The starting design was an 82-residue minibinder against ThiS, a bacterial thiamine biosynthesis protein.

Target sequence: MDIRLNGKRTPVAESITIGELIRAKDLDTATVVVEHNRTIIPAEAWSRVNLKENDNLEILGFVGGG

Starting design: GPPRTEVRLTIERVYPDPDDPDFNLAEVTIVATDPAGKTVEVVADVPLDKKQKGSYLRHAADYFLDELRKRGMTDVSARLVD

All structures and binding outcomes here were computed, not measured. Target residues are labelled as such; all others belong to the binder.

The binder's fourth strand and its flanking loops paired backbone to backbone with target I59, G61, V63 and G65. Beside this pairing, V7, L9, I30, A61, L65 and A78 surrounded target F62. On the helix, L57 lay against target V33, E58 and L60, while the preceding loop hydrogen-bonded to target E35, R38 and E58.

## Mutant 1: positions 30 and 55

For I30→L/S55→Y, the interface was predicted to bind about as well as the start. On strand 2, leucine kept isoleucine's contact with target F62. The loop tyrosine still touched target E58 but lost serine's hydrogen bonds to target E35 and E58. Neither edit was kept.

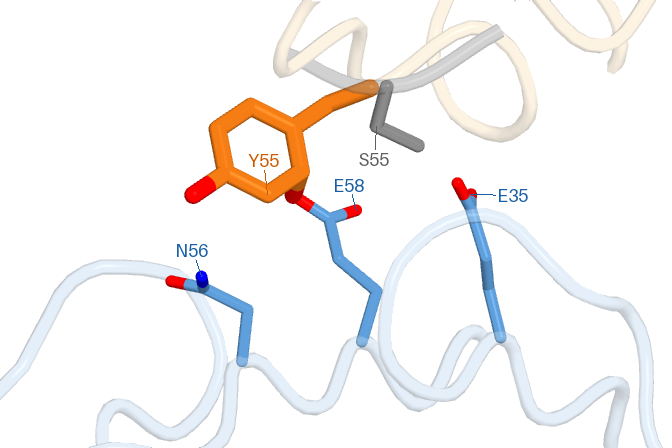
S55→Y near target E35, N56 and E58, with the old side chain gray, the new one orange and target residues blue. Here and below, any dashes link polar atoms that lie close in one sampled model; the text goes by what most predictions agree on, which may be fewer bonds.

## Mutant 2: positions 8 and 65

When introduced into the starting design, R8→E/L65→V had little effect on predicted binding and was dropped. Position 8 on strand 1 now only grazed target A30, while the shorter valine still reached target F62.

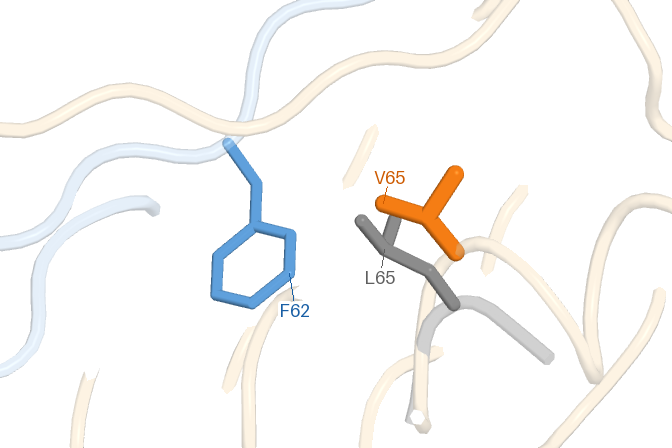
L65→V beside target F62.

## Mutant 3: positions 57, 76 and 80

L57→Q/V76→H/L80→V greatly weakened predicted affinity, and no reliable bound arrangement emerged. Polar glutamine may have suited target V33 and L60 poorly, but the two strand 4 edits could also have contributed.

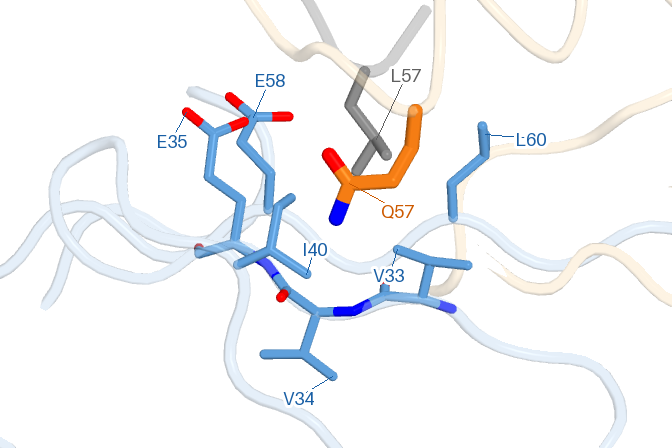
L57→Q among target V33, V34, E35, I40, E58 and L60.

## Mutant 4: positions 9, 78 and 79

The prediction for L9→Q/A78→V/R79→P was a probable loss in affinity, with the binder's placement uncertain. L9 and A78 had touched target F62, and R79 had paired with target G61. Proline lacks a backbone amide hydrogen and may have disrupted that pairing.

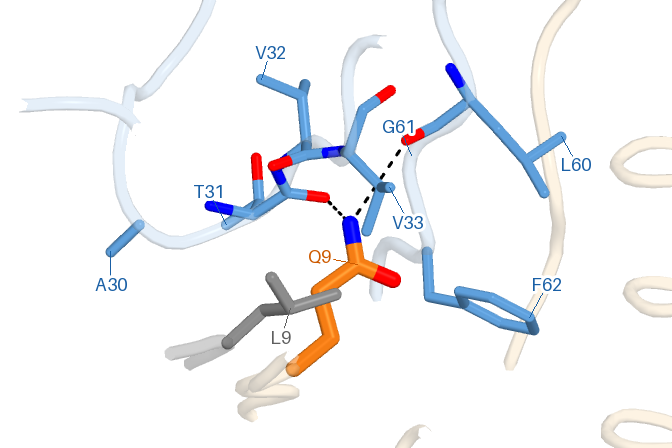
L9→Q with target A30, T31, V32, V33, L60, G61 and F62.

## Mutant 5: positions 57 and 65

For L57→Y/L65→K, the interface was predicted to bind worse. The complex could not be modelled confidently, but a bulky ring near target V33 and a charge beside target F62 were both plausible liabilities.

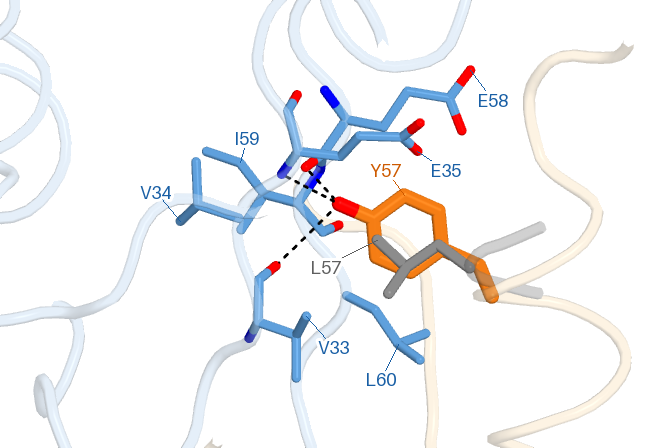
L57→Y among target V33, V34, E35, E58, I59 and L60.

## Mutant 6: positions 56, 65 and 76

Introducing Y56→W/L65→F/V76→R impaired predicted binding and left no dependable structure. Y56 and V76 had only brushed the target, whereas L65 had leaned on target F62, where a rigid ring might not fit. The start remained the best design so far.

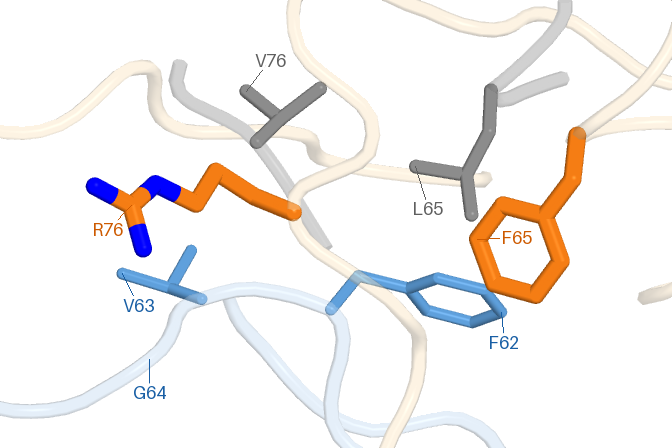
V76→R and L65→F near target F62, V63 and G64.

## Mutant 7: positions 3, 7 and 30

P3→D/V7→I/I30→M left predicted affinity about as it was. Isoleucine 7 reached target V63 as well as F62, while methionine 30 lost steady contact, perhaps an even trade. Loop position 3 made no lasting contact either way.

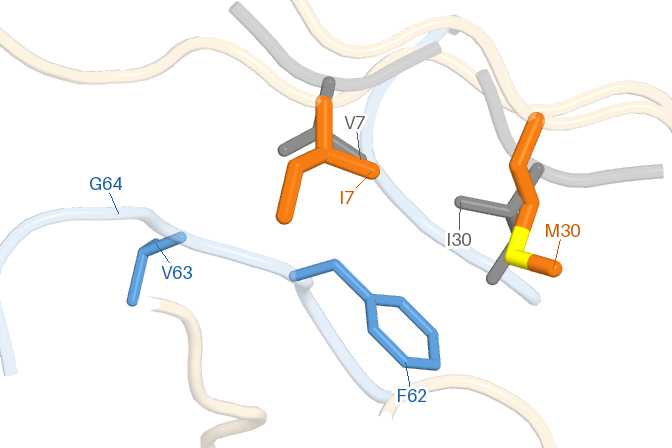
V7→I and I30→M near target F62, V63 and G64.

## Mutant 8: positions 79 and 81

The prediction for R79→T/V81→I suggested no real difference, so the start stayed in place. Both positions kept their backbone bonds, to target G61 and I59 respectively, and isoleucine added contact with target G61. Such bonds can accommodate varied side chains.

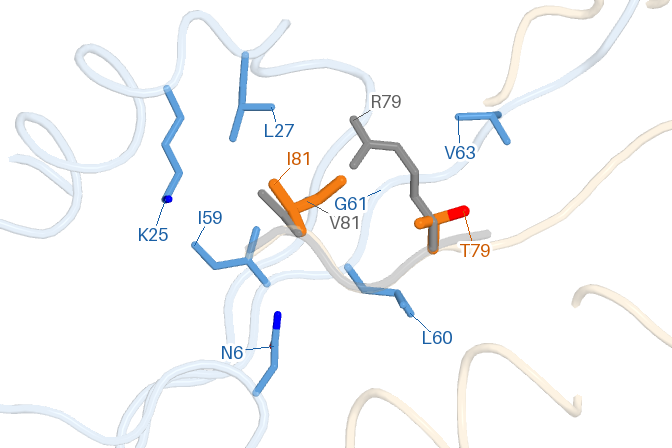
V81→I and R79→T with target N6, K25, L27, I59, L60, G61 and V63.

## Mutant 9: positions 9 and 82

For L9→A/D82→Q, the interface was predicted to bind far better, making this the best design so far. Alanine kept target F62 but released target V33, which I11 picked up; V14 and A26 reached target P42 and I40, respectively. Terminal glutamine retained the backbone bond to target K25 while removing a negative charge. Either repacking or the charge change could have helped.

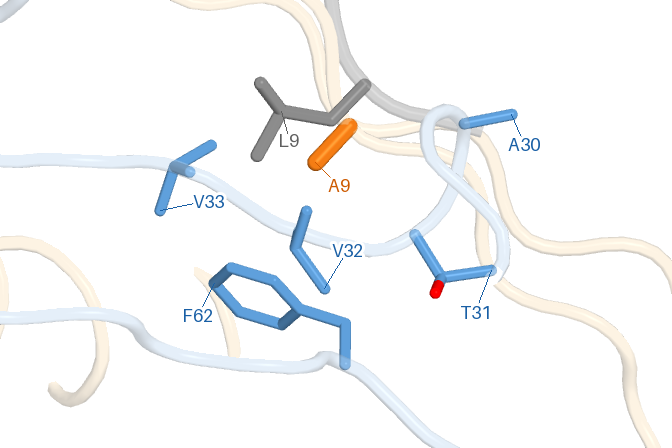
L9→A with target A30, T31, V32, V33 and F62.

## Mutant 10: positions 9 and 80

When introduced into that design, A9→L/L80→P severely impaired predicted binding. Leucine regained target V33, but I11 and V14 lost target P42, and A26 lost target I40. Proline still touched target N6 and L60. The shifted packing may have mattered, though neither edit was isolated.

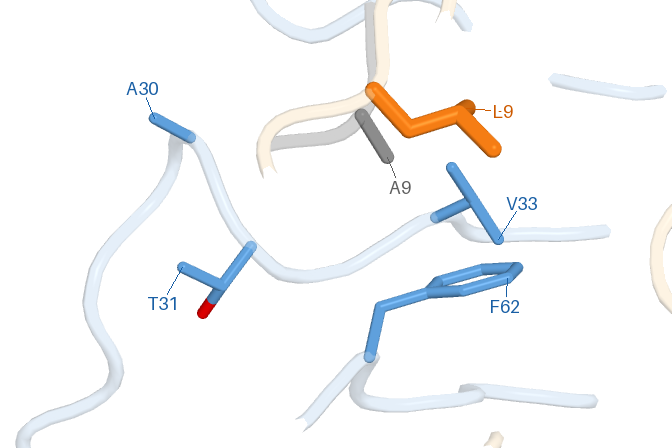
A9→L with target A30, T31, V33 and F62.

## Mutant 11: positions 57 and 77

L57→W/S77→Y sharply weakened predicted affinity. In the best design so far, L57 touched target V33, V34, E35 and I40, and its backbone bonded to target E35. Tryptophan lost that bond, perhaps because its bulk displaced the helix. Tyrosine 77 kept its strand pairing with target V63 and added packing there.

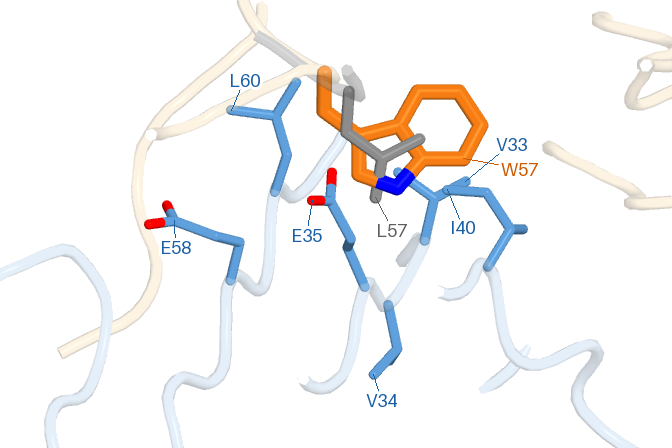
L57→W among target V33, V34, E35, I40, E58 and L60.

## Mutant 12: positions 52 and 57

The prediction for Q52→D/L57→V pointed to a large loss in affinity. Loop position 52 kept its backbone bond to target R38, but Y56 lost its bond to that residue, as did R58 to target N6. Valine exchanged target V34 for L60, and its branching near the backbone may have suited the helix poorly.

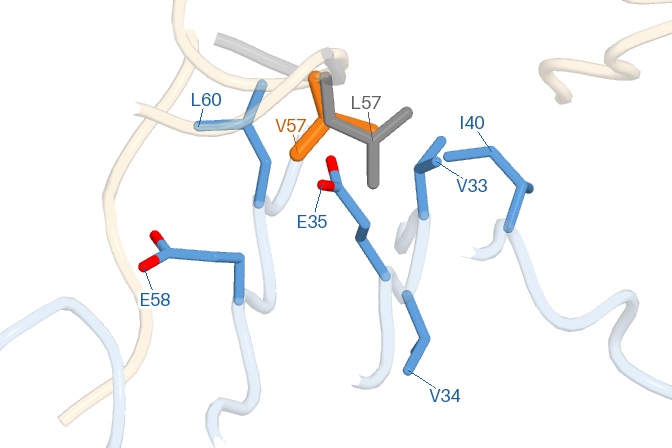
L57→V among target V33, V34, E35, I40, E58 and L60.

## Mutant 13: positions 57, 64 and 80

For L57→A/F64→L/L80→P, the interface was predicted to bind better, and all three edits were carried forward. Alanine kept the backbone bond to target E35 and now rested on target L60. Nearby, K53 gained a backbone bond to target R38, Y56 met target I40, and R58 met target L60. A small side chain may have let this segment settle closer, though the credit could be shared: leucine 64 skimmed target F62, and proline retained target N6 and L60.

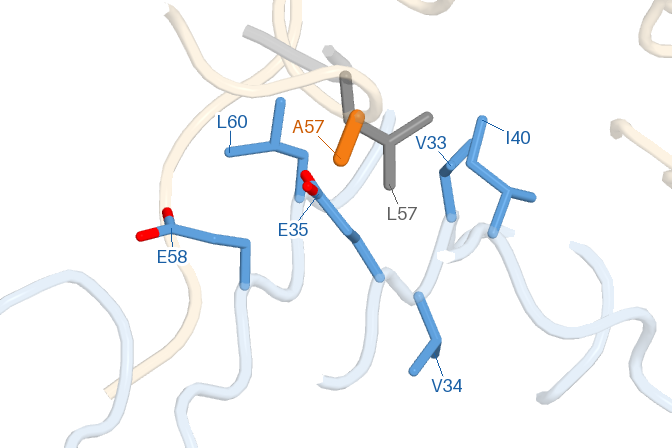
L57→A among target V33, V34, E35, I40, E58 and L60.

## Mutant 14: positions 4, 9 and 79

Introducing R4→F/A9→G/R79→H into the best design so far impaired predicted binding. Backbone pairing survived, but packing faded between loop position 4 and target G65, position 9 and target F62, and position 79 and target V63. Flexible glycine may also have loosened strand 1.

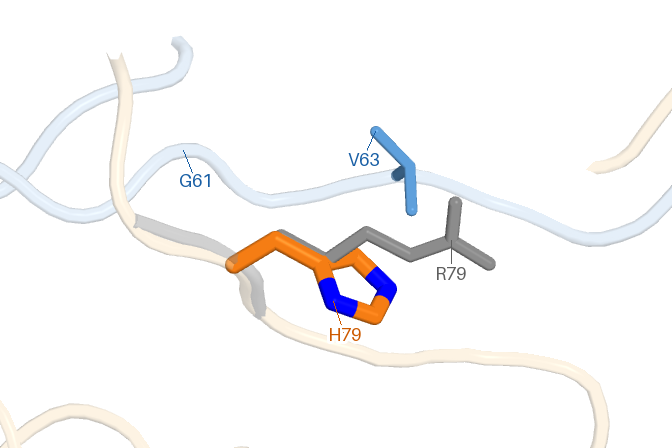
R79→H beside target G61 and V63.

## Mutant 15: positions 52, 53 and 81

Q52→E/K53→W/V81→E greatly weakened predicted affinity. Position 52 kept its backbone bond to target R38, whereas position 53 lost its own. Glutamate 81 preserved valine's contacts but set a charge against nonpolar target L27 and I59, where shedding water would probably be costly.

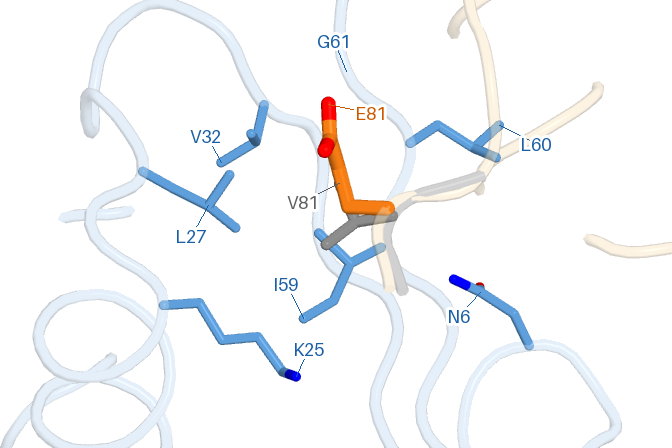
V81→E with target N6, K25, L27, V32, I59, L60 and G61.

## Mutant 16: positions 48 and 65

The prediction for L48→E/L65→K indicated a large loss in affinity, without a trustworthy placement. L48 on strand 3 had covered target I40, and L65 had covered target F62. Charged replacements probably matched these hydrophobic surfaces badly.

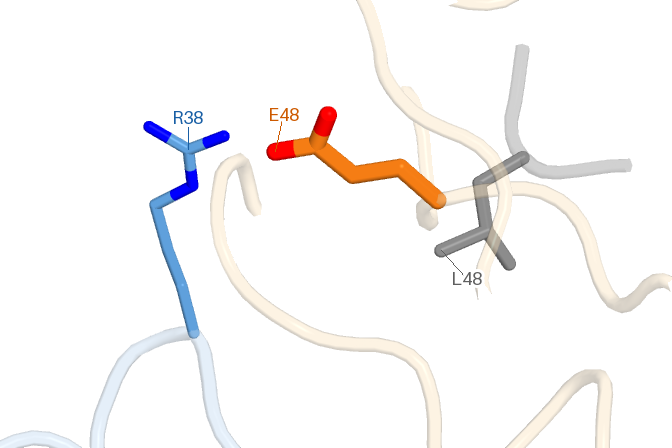
L48→E near target R38, with the old binder laid onto the new pose.

## Mutant 17: positions 55 and 57

For S55→T/A57→L, the interface was predicted to bind far worse. Leucine touched more target residues than alanine, yet threonine lost serine's hydrogen bond to target E35, and K53 lost its bond to target R38. The added bulk may have unseated the loop.

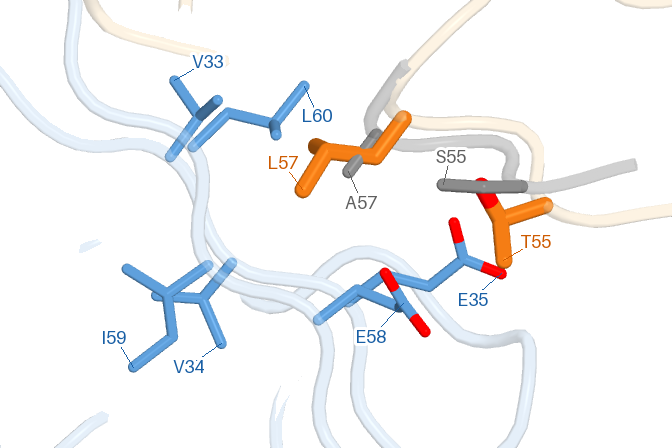
A57→L and S55→T with target V33, V34, E35, E58, I59 and L60.

## Mutant 18: positions 9 and 12

When introduced into the best design so far, A9→L/E12→H improved predicted binding and was kept. Leucine added target V33 to its contacts, and L64 settled against target F62. Histidine only grazed target E44, but replacing glutamate may have eased repulsion there. Since A9→L also appeared in mutant 10, its value may have depended on the surrounding residues.

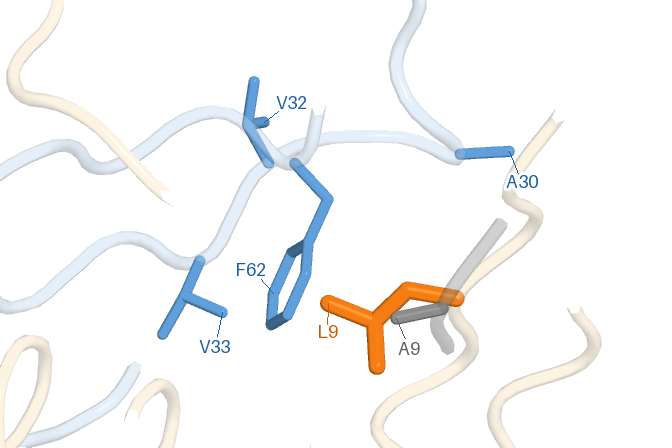
A9→L with target A30, V32, V33 and F62.

## What the predictions favored

Mutant 18 was the best overall, with far better predicted binding than the start. Its net edits were E12→H/L57→A/F64→L/L80→P/D82→Q.

Final design: GPPRTEVRLTIHRVYPDPDDPDFNLAEVTIVATDPAGKTVEVVADVPLDKKQKGSYARHAADYLLDELRKRGMTDVSARPVQ

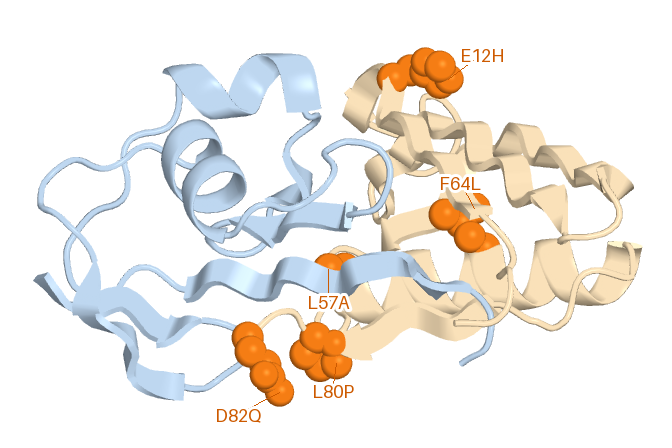
The final complex, with the target pale blue, the binder pale orange and side chains differing from the start as orange spheres.

The predictions favored a binder that paired with the target's C-terminal strand and tail through the backbone at positions 75, 77, 79 and 81. Position 79 tolerated threonine, and position 81 suited valine or isoleucine. Proline was accommodated at 80, which supplied packing, but accompanied a loss at 79, which supplied pairing.

They also favored aliphatic side chains around target F62, at positions 7, 9, 30, 61, 64, 65 and 78, and against target I40, at 11, 14 and 48. Position 9 took alanine or leucine depending on context. Near target E35 and R38, the preferred combination was serine at 55 and alanine at 57, with the backbone of loop residues 52 to 54 hydrogen-bonded to target R38.

The features to avoid were charges at 48, 65 or 81, glycine or glutamine at 9, and bulky or polar replacements at 57. Each accompanied weaker predicted binding, although every one was tested alongside other edits.